Interviewer: How does an antibody grip an exposed sheet where small hydrophobic patches lie among polar side chains, with charged loops alongside? That is the problem on the iron-sulfur cluster assembly protein CyaY from Serratia proteamaculans.

The target sequence is: MNDSEFHQLADQLMLNIEETLDDFDGDADIDYETNGGVMTLSFENGTKIVINRQEPLHQVWLATKTGGYHFNYRDGVWLCDRSDRAFYPLLSEAASAQAGEEVKFA

The starting antibody Fv is: VH: QVQLVQSGAEVKKPGSSVKVSCKASGYTFRNYPIHWVRQAPGQGLEWMGIIDIDEDLTYYNQRFKGRVTITADESTSTAYMELSSLRSEDTAVYYCARADLELDALLYWGQGTLVTVSS VL: DIVMTQTPLSLSVTPGQPASISCRSSQSVDPILQELGFHWYLQKPGQSPQLLIYKTSNRFSGVPDRFSGSGSGTDFTLKISRVEAEDVGVYYCMQSYTVQVTFGQGTKLEIK

This is the structural model for those sequences.
Amino acid sequence: MNDSEFHQLADQLMLNIEETLDDFDGDADIDYETNGGVMTLSFENGTKIVINRQEPLHQVWLATKTGGYHFNYRDGVWLCDRSDRAFYPLLSEAASAQAGEEVKFA
Amino acid sequence: QVQLVQSGAEVKKPGSSVKVSCKASGYTFRNYPIHWVRQAPGQGLEWMGIIDIDEDLTYYNQRFKGRVTITADESTSTAYMELSSLRSEDTAVYYCARADLELDALLYWGQGTLVTVSS
Amino acid sequence: DIVMTQTPLSLSVTPGQPASISCRSSQSVDPILQELGFHWYLQKPGQSPQLLIYKTSNRFSGVPDRFSGSGSGTDFTLKISRVEAEDVGVYYCMQSYTVQVTFGQGTKLEIK
Repeated sequence: MNDSEFHQLADQLMLNIEETLDDFDGDADIDYETNGGVMTLSFENGTKIVINRQEPLHQVWLATKTGGYHFNYRDGVWLCDRSDRAFYPLLSEAASAQAGEEVKFA
Repeated sequence: QVQLVQSGAEVKKPGSSVKVSCKASGYTFRNYPIHWVRQAPGQGLEWMGIIDIDEDLTYYNQRFKGRVTITADESTSTAYMELSSLRSEDTAVYYCARADLELDALLYWGQGTLVTVSS
Repeated sequence: DIVMTQTPLSLSVTPGQPASISCRSSQSVDPILQELGFHWYLQKPGQSPQLLIYKTSNRFSGVPDRFSGSGSGTDFTLKISRVEAEDVGVYYCMQSYTVQVTFGQGTKLEIK
């Protein structure tokens, strides 16, 4: 994967998250902001989730209240580099816990 | 059990190159990036670069101005660091290191390789 | 580049007394990223560095509970509640929230 391909895939990932939150119809107030390749989700309880592009390794990094994870794009899926965990299920789990209601990303 | 075993000490002349090896065992070599860190006598730790073996990607500390090359051989589970155009200031212990599962802390370290650069 | 600044650079402590080491990051990034990507190492004389504290405050397996870490934002602290002879060595902070890892300058701990 070259740098241009990574940019496109990471952009698609970020856009998908934004669209999911824009369409979110639950009770939780989840704000997001994107600056310089870093997206921050802010929750009512004062916690955050950070999604961060790491260009030199073609990775997306996810930081949640409880953990940090690194993802490579493989076979159409963003997969954790050290486990079999996928990005969107992990993000959904973390966002749901921090929001106090189900928040699904896919 | 995870182990990183490095090649032996070397004495080099200014202007030459050195290639240090780091043989990994006890885990799936391609799944974990290898970092290289050096330490000049009486000085602190200096990060040199990283190789993501699975993606075959490297990233270097720009302080070395293209003098460092990091490679890996999956068939022998061995990473290499080559430093060219050696100067006396490159006299140091060179370490390879690997991060832990799901965090970036460098948990496993090689024993270090002393490289002495003298005329 | 992110610079990690340790203070003090040298520390001489009577056995049984506390010690405190500070580390400051030159750049502010998201506080969660900084907290998750901040670590402490001890390098004992003649040895490779060893992990003490990861993710700001988590003691690595086998590290005595007299070691503790804390901090947020750009300011982090390692504390030793009662220094013992085996604690001699050089302490390094490290950030890993960017691909380029950086270490503090080191704090040499000696027994007085």

Designer: All structures and binding outcomes here come from computation, and none from measurement. Numbering runs sequentially along each chain, without an antibody scheme. Each step builds on, and is compared with, the best design so far.

Interviewer: Is binding better after heavy-chain E55R and L106F?

Designer: No, it is predicted to be about unchanged, so neither stays. In CDR-H2, R55 trades a salt bridge with target R74 for hydrogen bonds to target N72 and the backbone of L57 and H58. Position 106 makes no lasting contact either way.

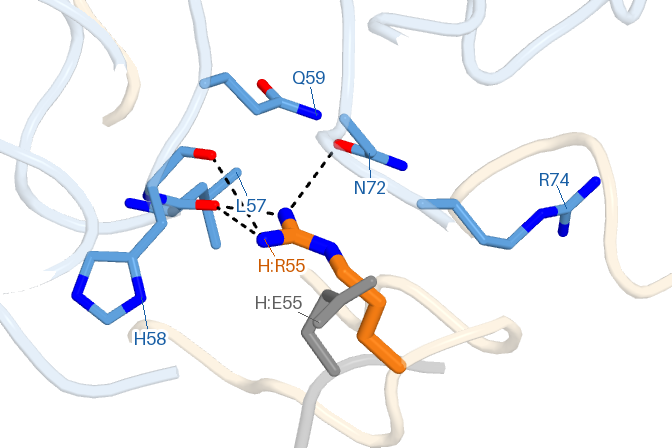
Heavy-chain E55R, with the old side chain gray, the new one orange, and target L57, H58, Q59, N72 and R74 blue. Only one of the repeated predictions is pictured each time, with dashes for its possible hydrogen bonds; the text follows the consensus of the predictions, so the two can differ.

Interviewer: Does heavy-chain Y32N with light-chain Y97F bind more tightly?

Designer: Yes, in the prediction, and both carry forward. Heavy-chain 32 stops resting against target R82. Light-chain 97 loses its backbone hydrogen bond to target Q54, while light-chain V99 gains one, and heavy-chain L101 meets target D81. This step cannot separate the two mutations.

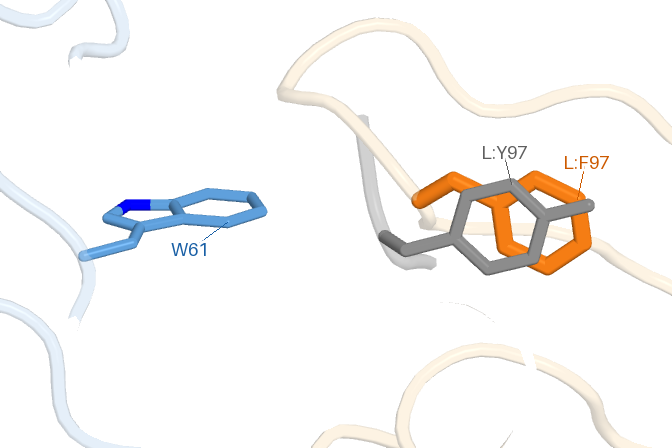
Light-chain Y97F beside target W61.

Interviewer: Is heavy-chain E55D bad news for binding?

Designer: Neither good nor bad, as modelled, so E55 stays. The shorter acid loses the salt bridge to target R74, but heavy-chain D52 and D54 gain hydrogen bonds to target Q59 and N72, which may compensate.

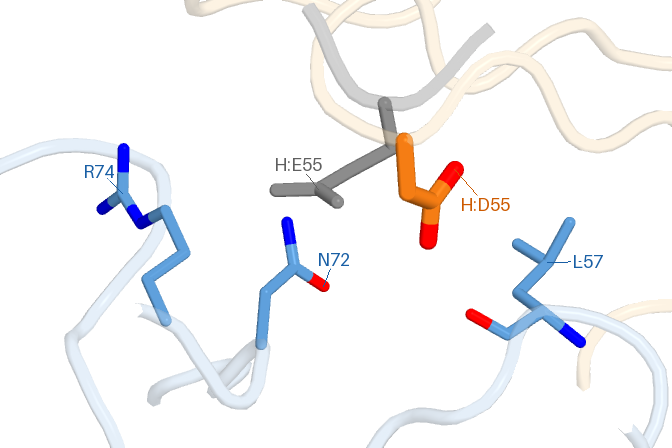
Heavy-chain E55D with target L57, N72 and R74.

Interviewer: Would heavy-chain L57Y with light-chain T98I bind less well?

Designer: Yes, far less well by prediction, and both are dropped. The leucine lies against target L57 and H58, while the threonine only grazes target Q54 and W61. The variant has no reliable placement, so crowding by tyrosine is only a guess.

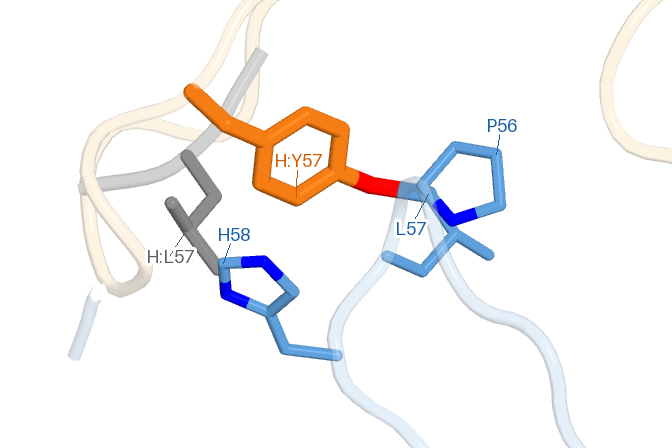
Heavy-chain L57Y with target P56, L57 and H58.

Interviewer: Is binding better after heavy-chain P33D and light-chain F97Y?

Designer: No, computed binding is much the same, and neither is kept. Heavy-chain 33 stays out of steady contact. The backbone hydrogen bond to target Q54 passes from light-chain V99 back to Y97, plausibly an even trade.

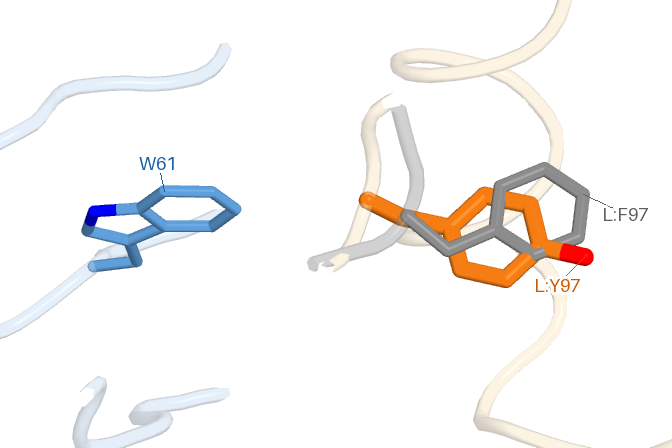
Light-chain F97Y beside target W61.

Interviewer: Do heavy-chain E102Q and light-chain V99S tighten binding?

Designer: No, predicted binding is far weaker, so both go. Glutamine cannot keep E102's salt bridge to target R82, and serine lacks the hydrophobic branches that V99 sets against target Q54, P56 and L57. Either loss could matter, and no trustworthy bound structure emerges.

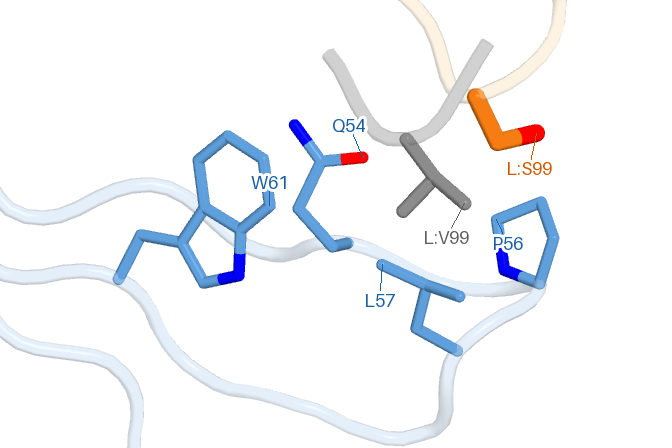
Light-chain V99S with target Q54, P56, L57 and W61.

Interviewer: Is light-chain E35L bad news?

Designer: Yes, modelled binding is worse, so E35 stays. Neither side chain holds the target from this CDR-L1 position. Heavy-chain contacts around target D81 and R82 rearrange, but that doesn't clearly explain the loss.

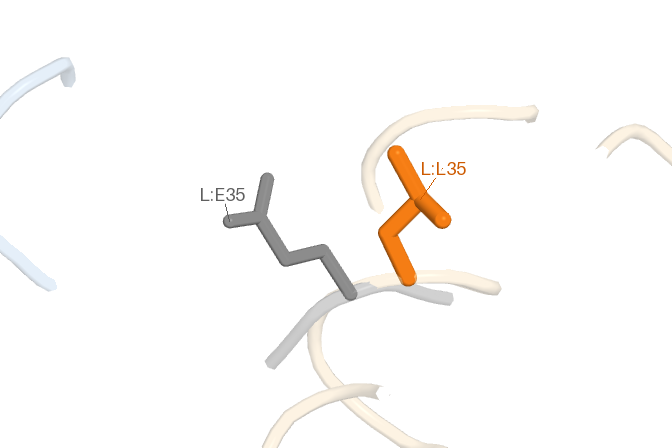
Light-chain E35L, with no target residue near enough to draw.

Interviewer: Would heavy-chain D52E with light-chain D30S bind less well?

Designer: No, about as well in the model, and neither is adopted. The longer E52 hydrogen-bonds to target Q59 and N72 but approaches the negative charge of target D81, while S30 loosens contact with target V50. Gains and costs may cancel.

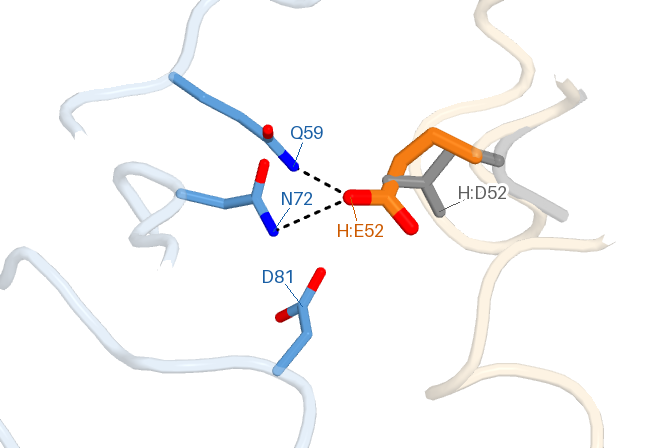
Heavy-chain D52E with target Q59, N72 and D81.

Interviewer: Is binding better after light-chain I32L?

Designer: Better, yes, by prediction, making this the best design so far. This CDR-L1 residue keeps target V50 and A63 and exchanges K48 for T64. Leucine is the same size but branches farther from the backbone, which may fit this patch of sheet better.

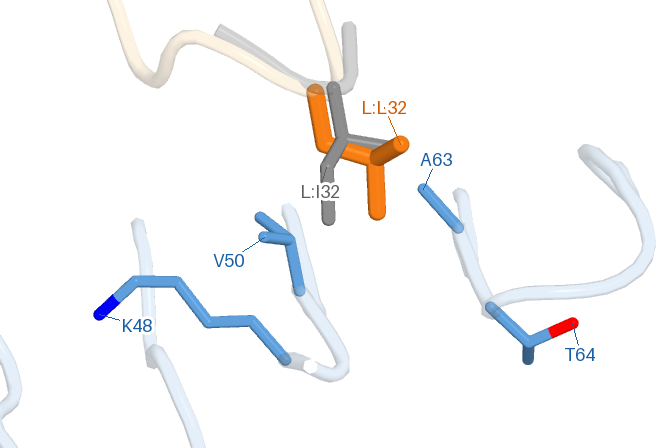
Light-chain I32L with target K48, V50, A63 and T64.

Interviewer: Does light-chain V99Y bind more tightly?

Designer: No, it is expected to bind more weakly, so valine stays in CDR-L3. Tyrosine keeps the backbone hydrogen bond to target Q54 but no longer nestles against target Q54 and W61. The ring may be too large. Heavy-chain D54 also loses its salt bridge to target R74.

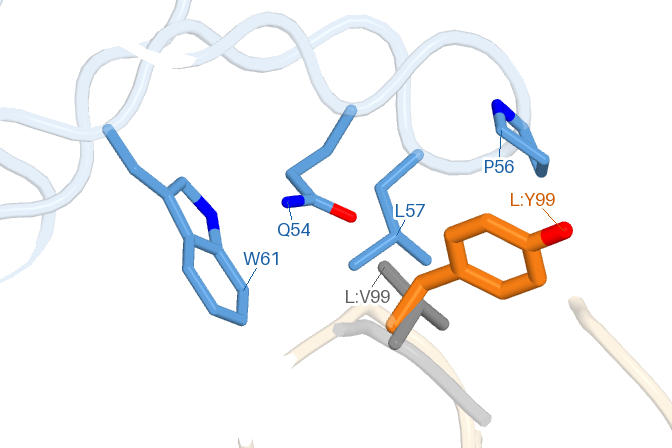
Light-chain V99Y with target Q54, P56, L57 and W61.

Interviewer: Are heavy-chain I50W and D54G bad news?

Designer: Yes, very bad news for predicted binding, and both are discarded. Beforehand, I50 brushes target L57 and D54 pairs with target R74. Added bulk, lost charge or a floppier CDR-H2 could be responsible, but the variant's placement is too uncertain to tell.

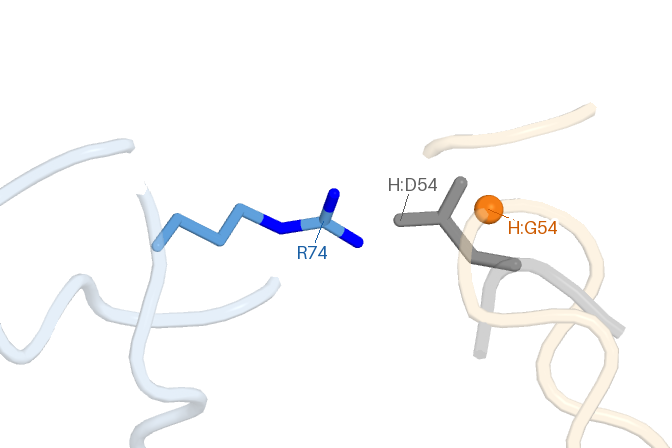
Heavy-chain D54G with target R74.

Interviewer: Would light-chain V29F with E35W bind less well?

Designer: Yes, less well as computed, so neither stays. F29 only skims target V38 and N52, and W35 finds no stable partner. Light-chain V99 loses its hydrogen bond to target Q54, and light-chain K55 nears the like-charged target R82, suggesting indirect costs.

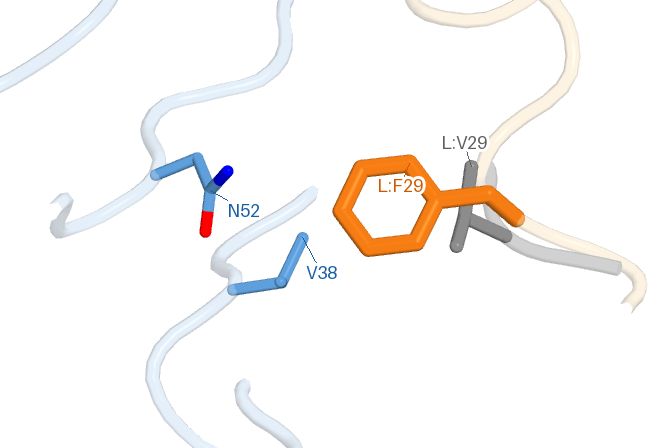
Light-chain V29F with target V38 and N52.

Interviewer: Is binding better after heavy-chain L101N and light-chain L32S?

Designer: No, the prediction is about level, and both leucines remain. N101 gives up close contact with target D81 and R82. S32 leaves target V50, A63 and T64 to hydrogen-bond with K48. The antibody shifts, and new contacts from heavy-chain N31 and N32 to target R82 may make up the difference.

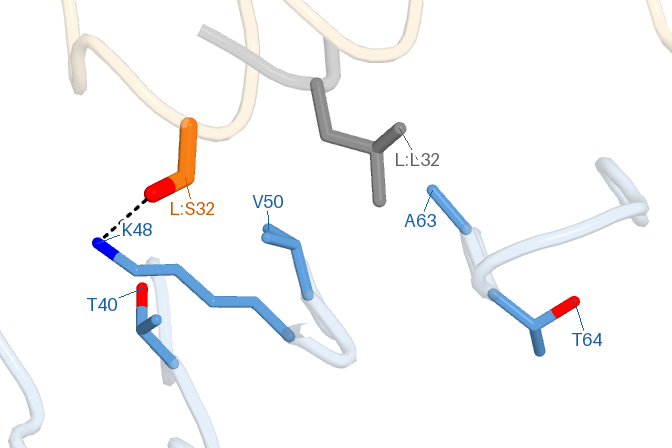
Light-chain L32S with target T40, K48, V50, A63 and T64.

Interviewer: Does heavy-chain E55R with A99I bind more tightly?

Designer: Yes, modelled binding is tighter, and both carry forward. R55 replaces the salt bridge to target R74 with hydrogen bonds to target N72 and the L57 backbone. I99 has no persistent target contact, though it might support CDR-H3. E55R gives no gain alongside L106F earlier, so arginine alone cannot take the credit.

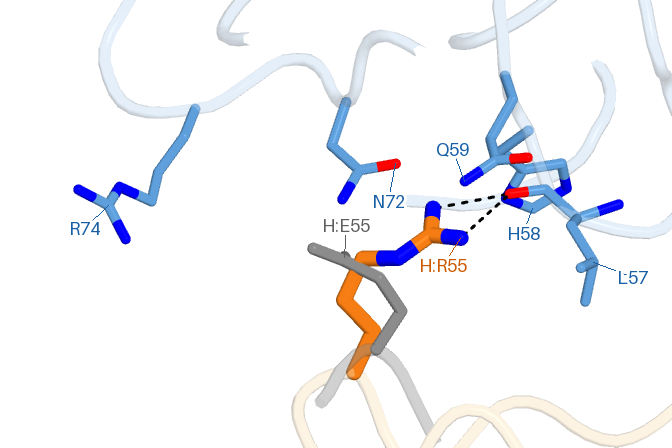
Heavy-chain E55R with target L57, H58, Q59, N72 and R74.

Interviewer: Is heavy-chain E102F bad news?

Designer: Yes, predicted binding falls, so E102 stays. Phenylalanine lies against target R82, which the glutamate now only grazes, so added contact is no guarantee. An acid may suit that positive neighbourhood better even without a steady salt bridge.

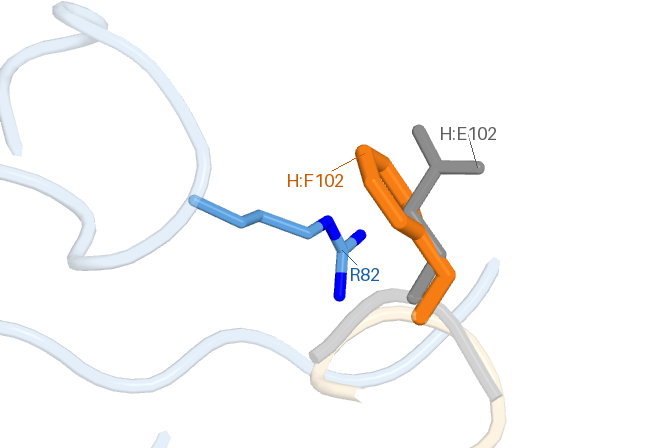
Heavy-chain E102F with target R82.

Interviewer: Would light-chain L36Y with F97M bind less well?

Designer: No, about as well by prediction, and neither is kept. Y36 retains target A63, adds G67 and G68, and hydrogen-bonds to the target backbone, while M97's backbone bonds to target Q54. Heavy-chain L101 loses target D81 and light-chain L33 loses target N52, perhaps offsetting that.

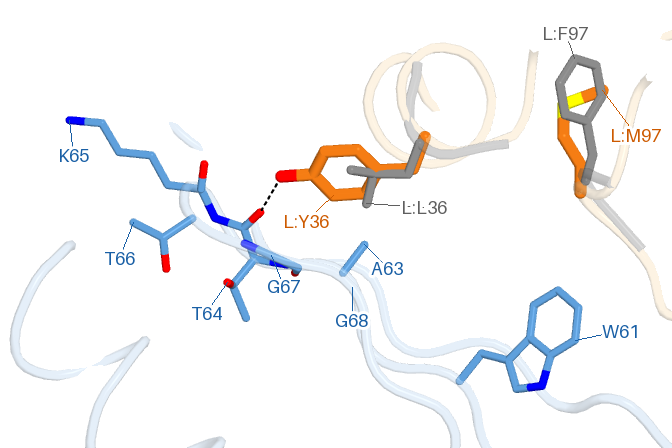
Light-chain L36Y and F97M with target W61 and A63 through G68.

Interviewer: Is binding better after light-chain F97Y alone?

Designer: No, it is essentially unchanged in the model, so F97 stays. The hydrogen bond to target Q54 again moves from light-chain V99 to Y97. This hints that heavy-chain Y32N matters more in their earlier pairing, though the background differs.

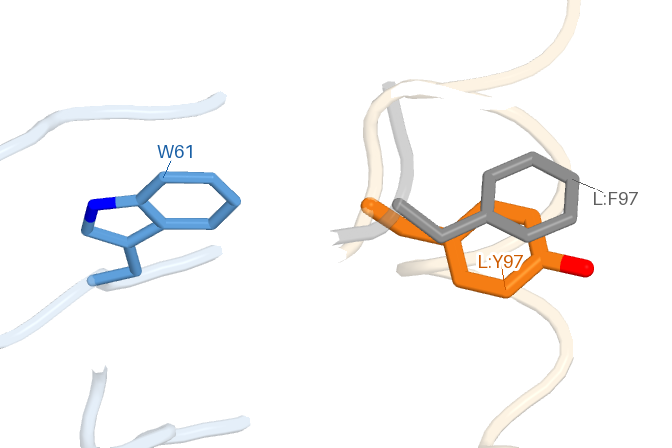
Light-chain F97Y beside target W61.

Interviewer: Does light-chain L33K bind more tightly?

Designer: No, computed binding is weaker, and leucine stays. Lysine keeps target V50 but loses N52, while light-chain L32 slips off V50 and light-chain V99 loses its bond to target Q54. A charge probably sits poorly on this hydrophobic patch.

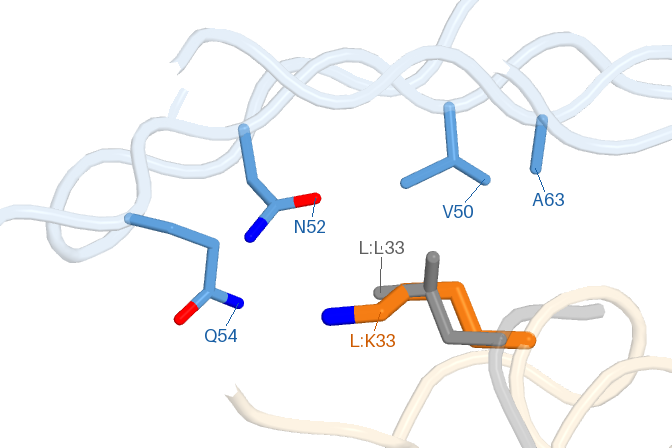
Light-chain L33K with target V50, N52, Q54 and A63.

Interviewer: Which design comes out best overall?

Designer: The one with heavy-chain Y32N, E55R and A99I and light-chain I32L and Y97F. It is predicted to bind far better than the start, with a confidently modelled interface.

Its sequence is: VH: QVQLVQSGAEVKKPGSSVKVSCKASGYTFRNNPIHWVRQAPGQGLEWMGIIDIDRDLTYYNQRFKGRVTITADESTSTAYMELSSLRSEDTAVYYCARIDLELDALLYWGQGTLVTVSS VL: DIVMTQTPLSLSVTPGQPASISCRSSQSVDPLLQELGFHWYLQKPGQSPQLLIYKTSNRFSGVPDRFSGSGSGTDFTLKISRVEAEDVGVYYCMQSFTVQVTFGQGTKLEIK

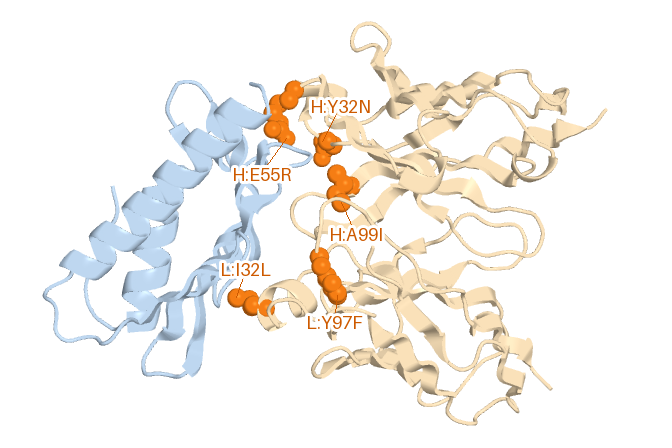
The whole final complex, with the target pale blue, the binder pale orange and side chains that differ from the start as orange spheres.

Interviewer: What does this target want from a binder?

Designer: The predictions favor aliphatic side chains over the sheet. Light-chain L32, L33 and L36 cover target V50, N52, A63 and T64, with light-chain D30 alongside. Leucine beats isoleucine at 32, although serine is tolerated in a paired change that shifts the antibody. At light-chain 99 they favor compact valine against target Q54, P56 and L57, while light-chain 97 accepts either phenylalanine or tyrosine.

Heavy-chain L57 and Y59 rest on the target's P56 and L57 loop, and heavy-chain L101 meets target D81 and R82, with glutamate preferred to phenylalanine at heavy-chain 102. Heavy-chain 55 tolerates either charge, and the favored design pairs a hydrogen-bonding arginine there with heavy-chain I99.

The predictions argue against lysine at light-chain 33, tyrosine at light-chain 99 and hydrophobic replacements for light-chain E35, despite its lack of contact. The largest predicted losses come from pairs whose members cannot be blamed separately: heavy-chain L57Y with light-chain T98I, heavy-chain E102Q with light-chain V99S, and heavy-chain I50W with D54G.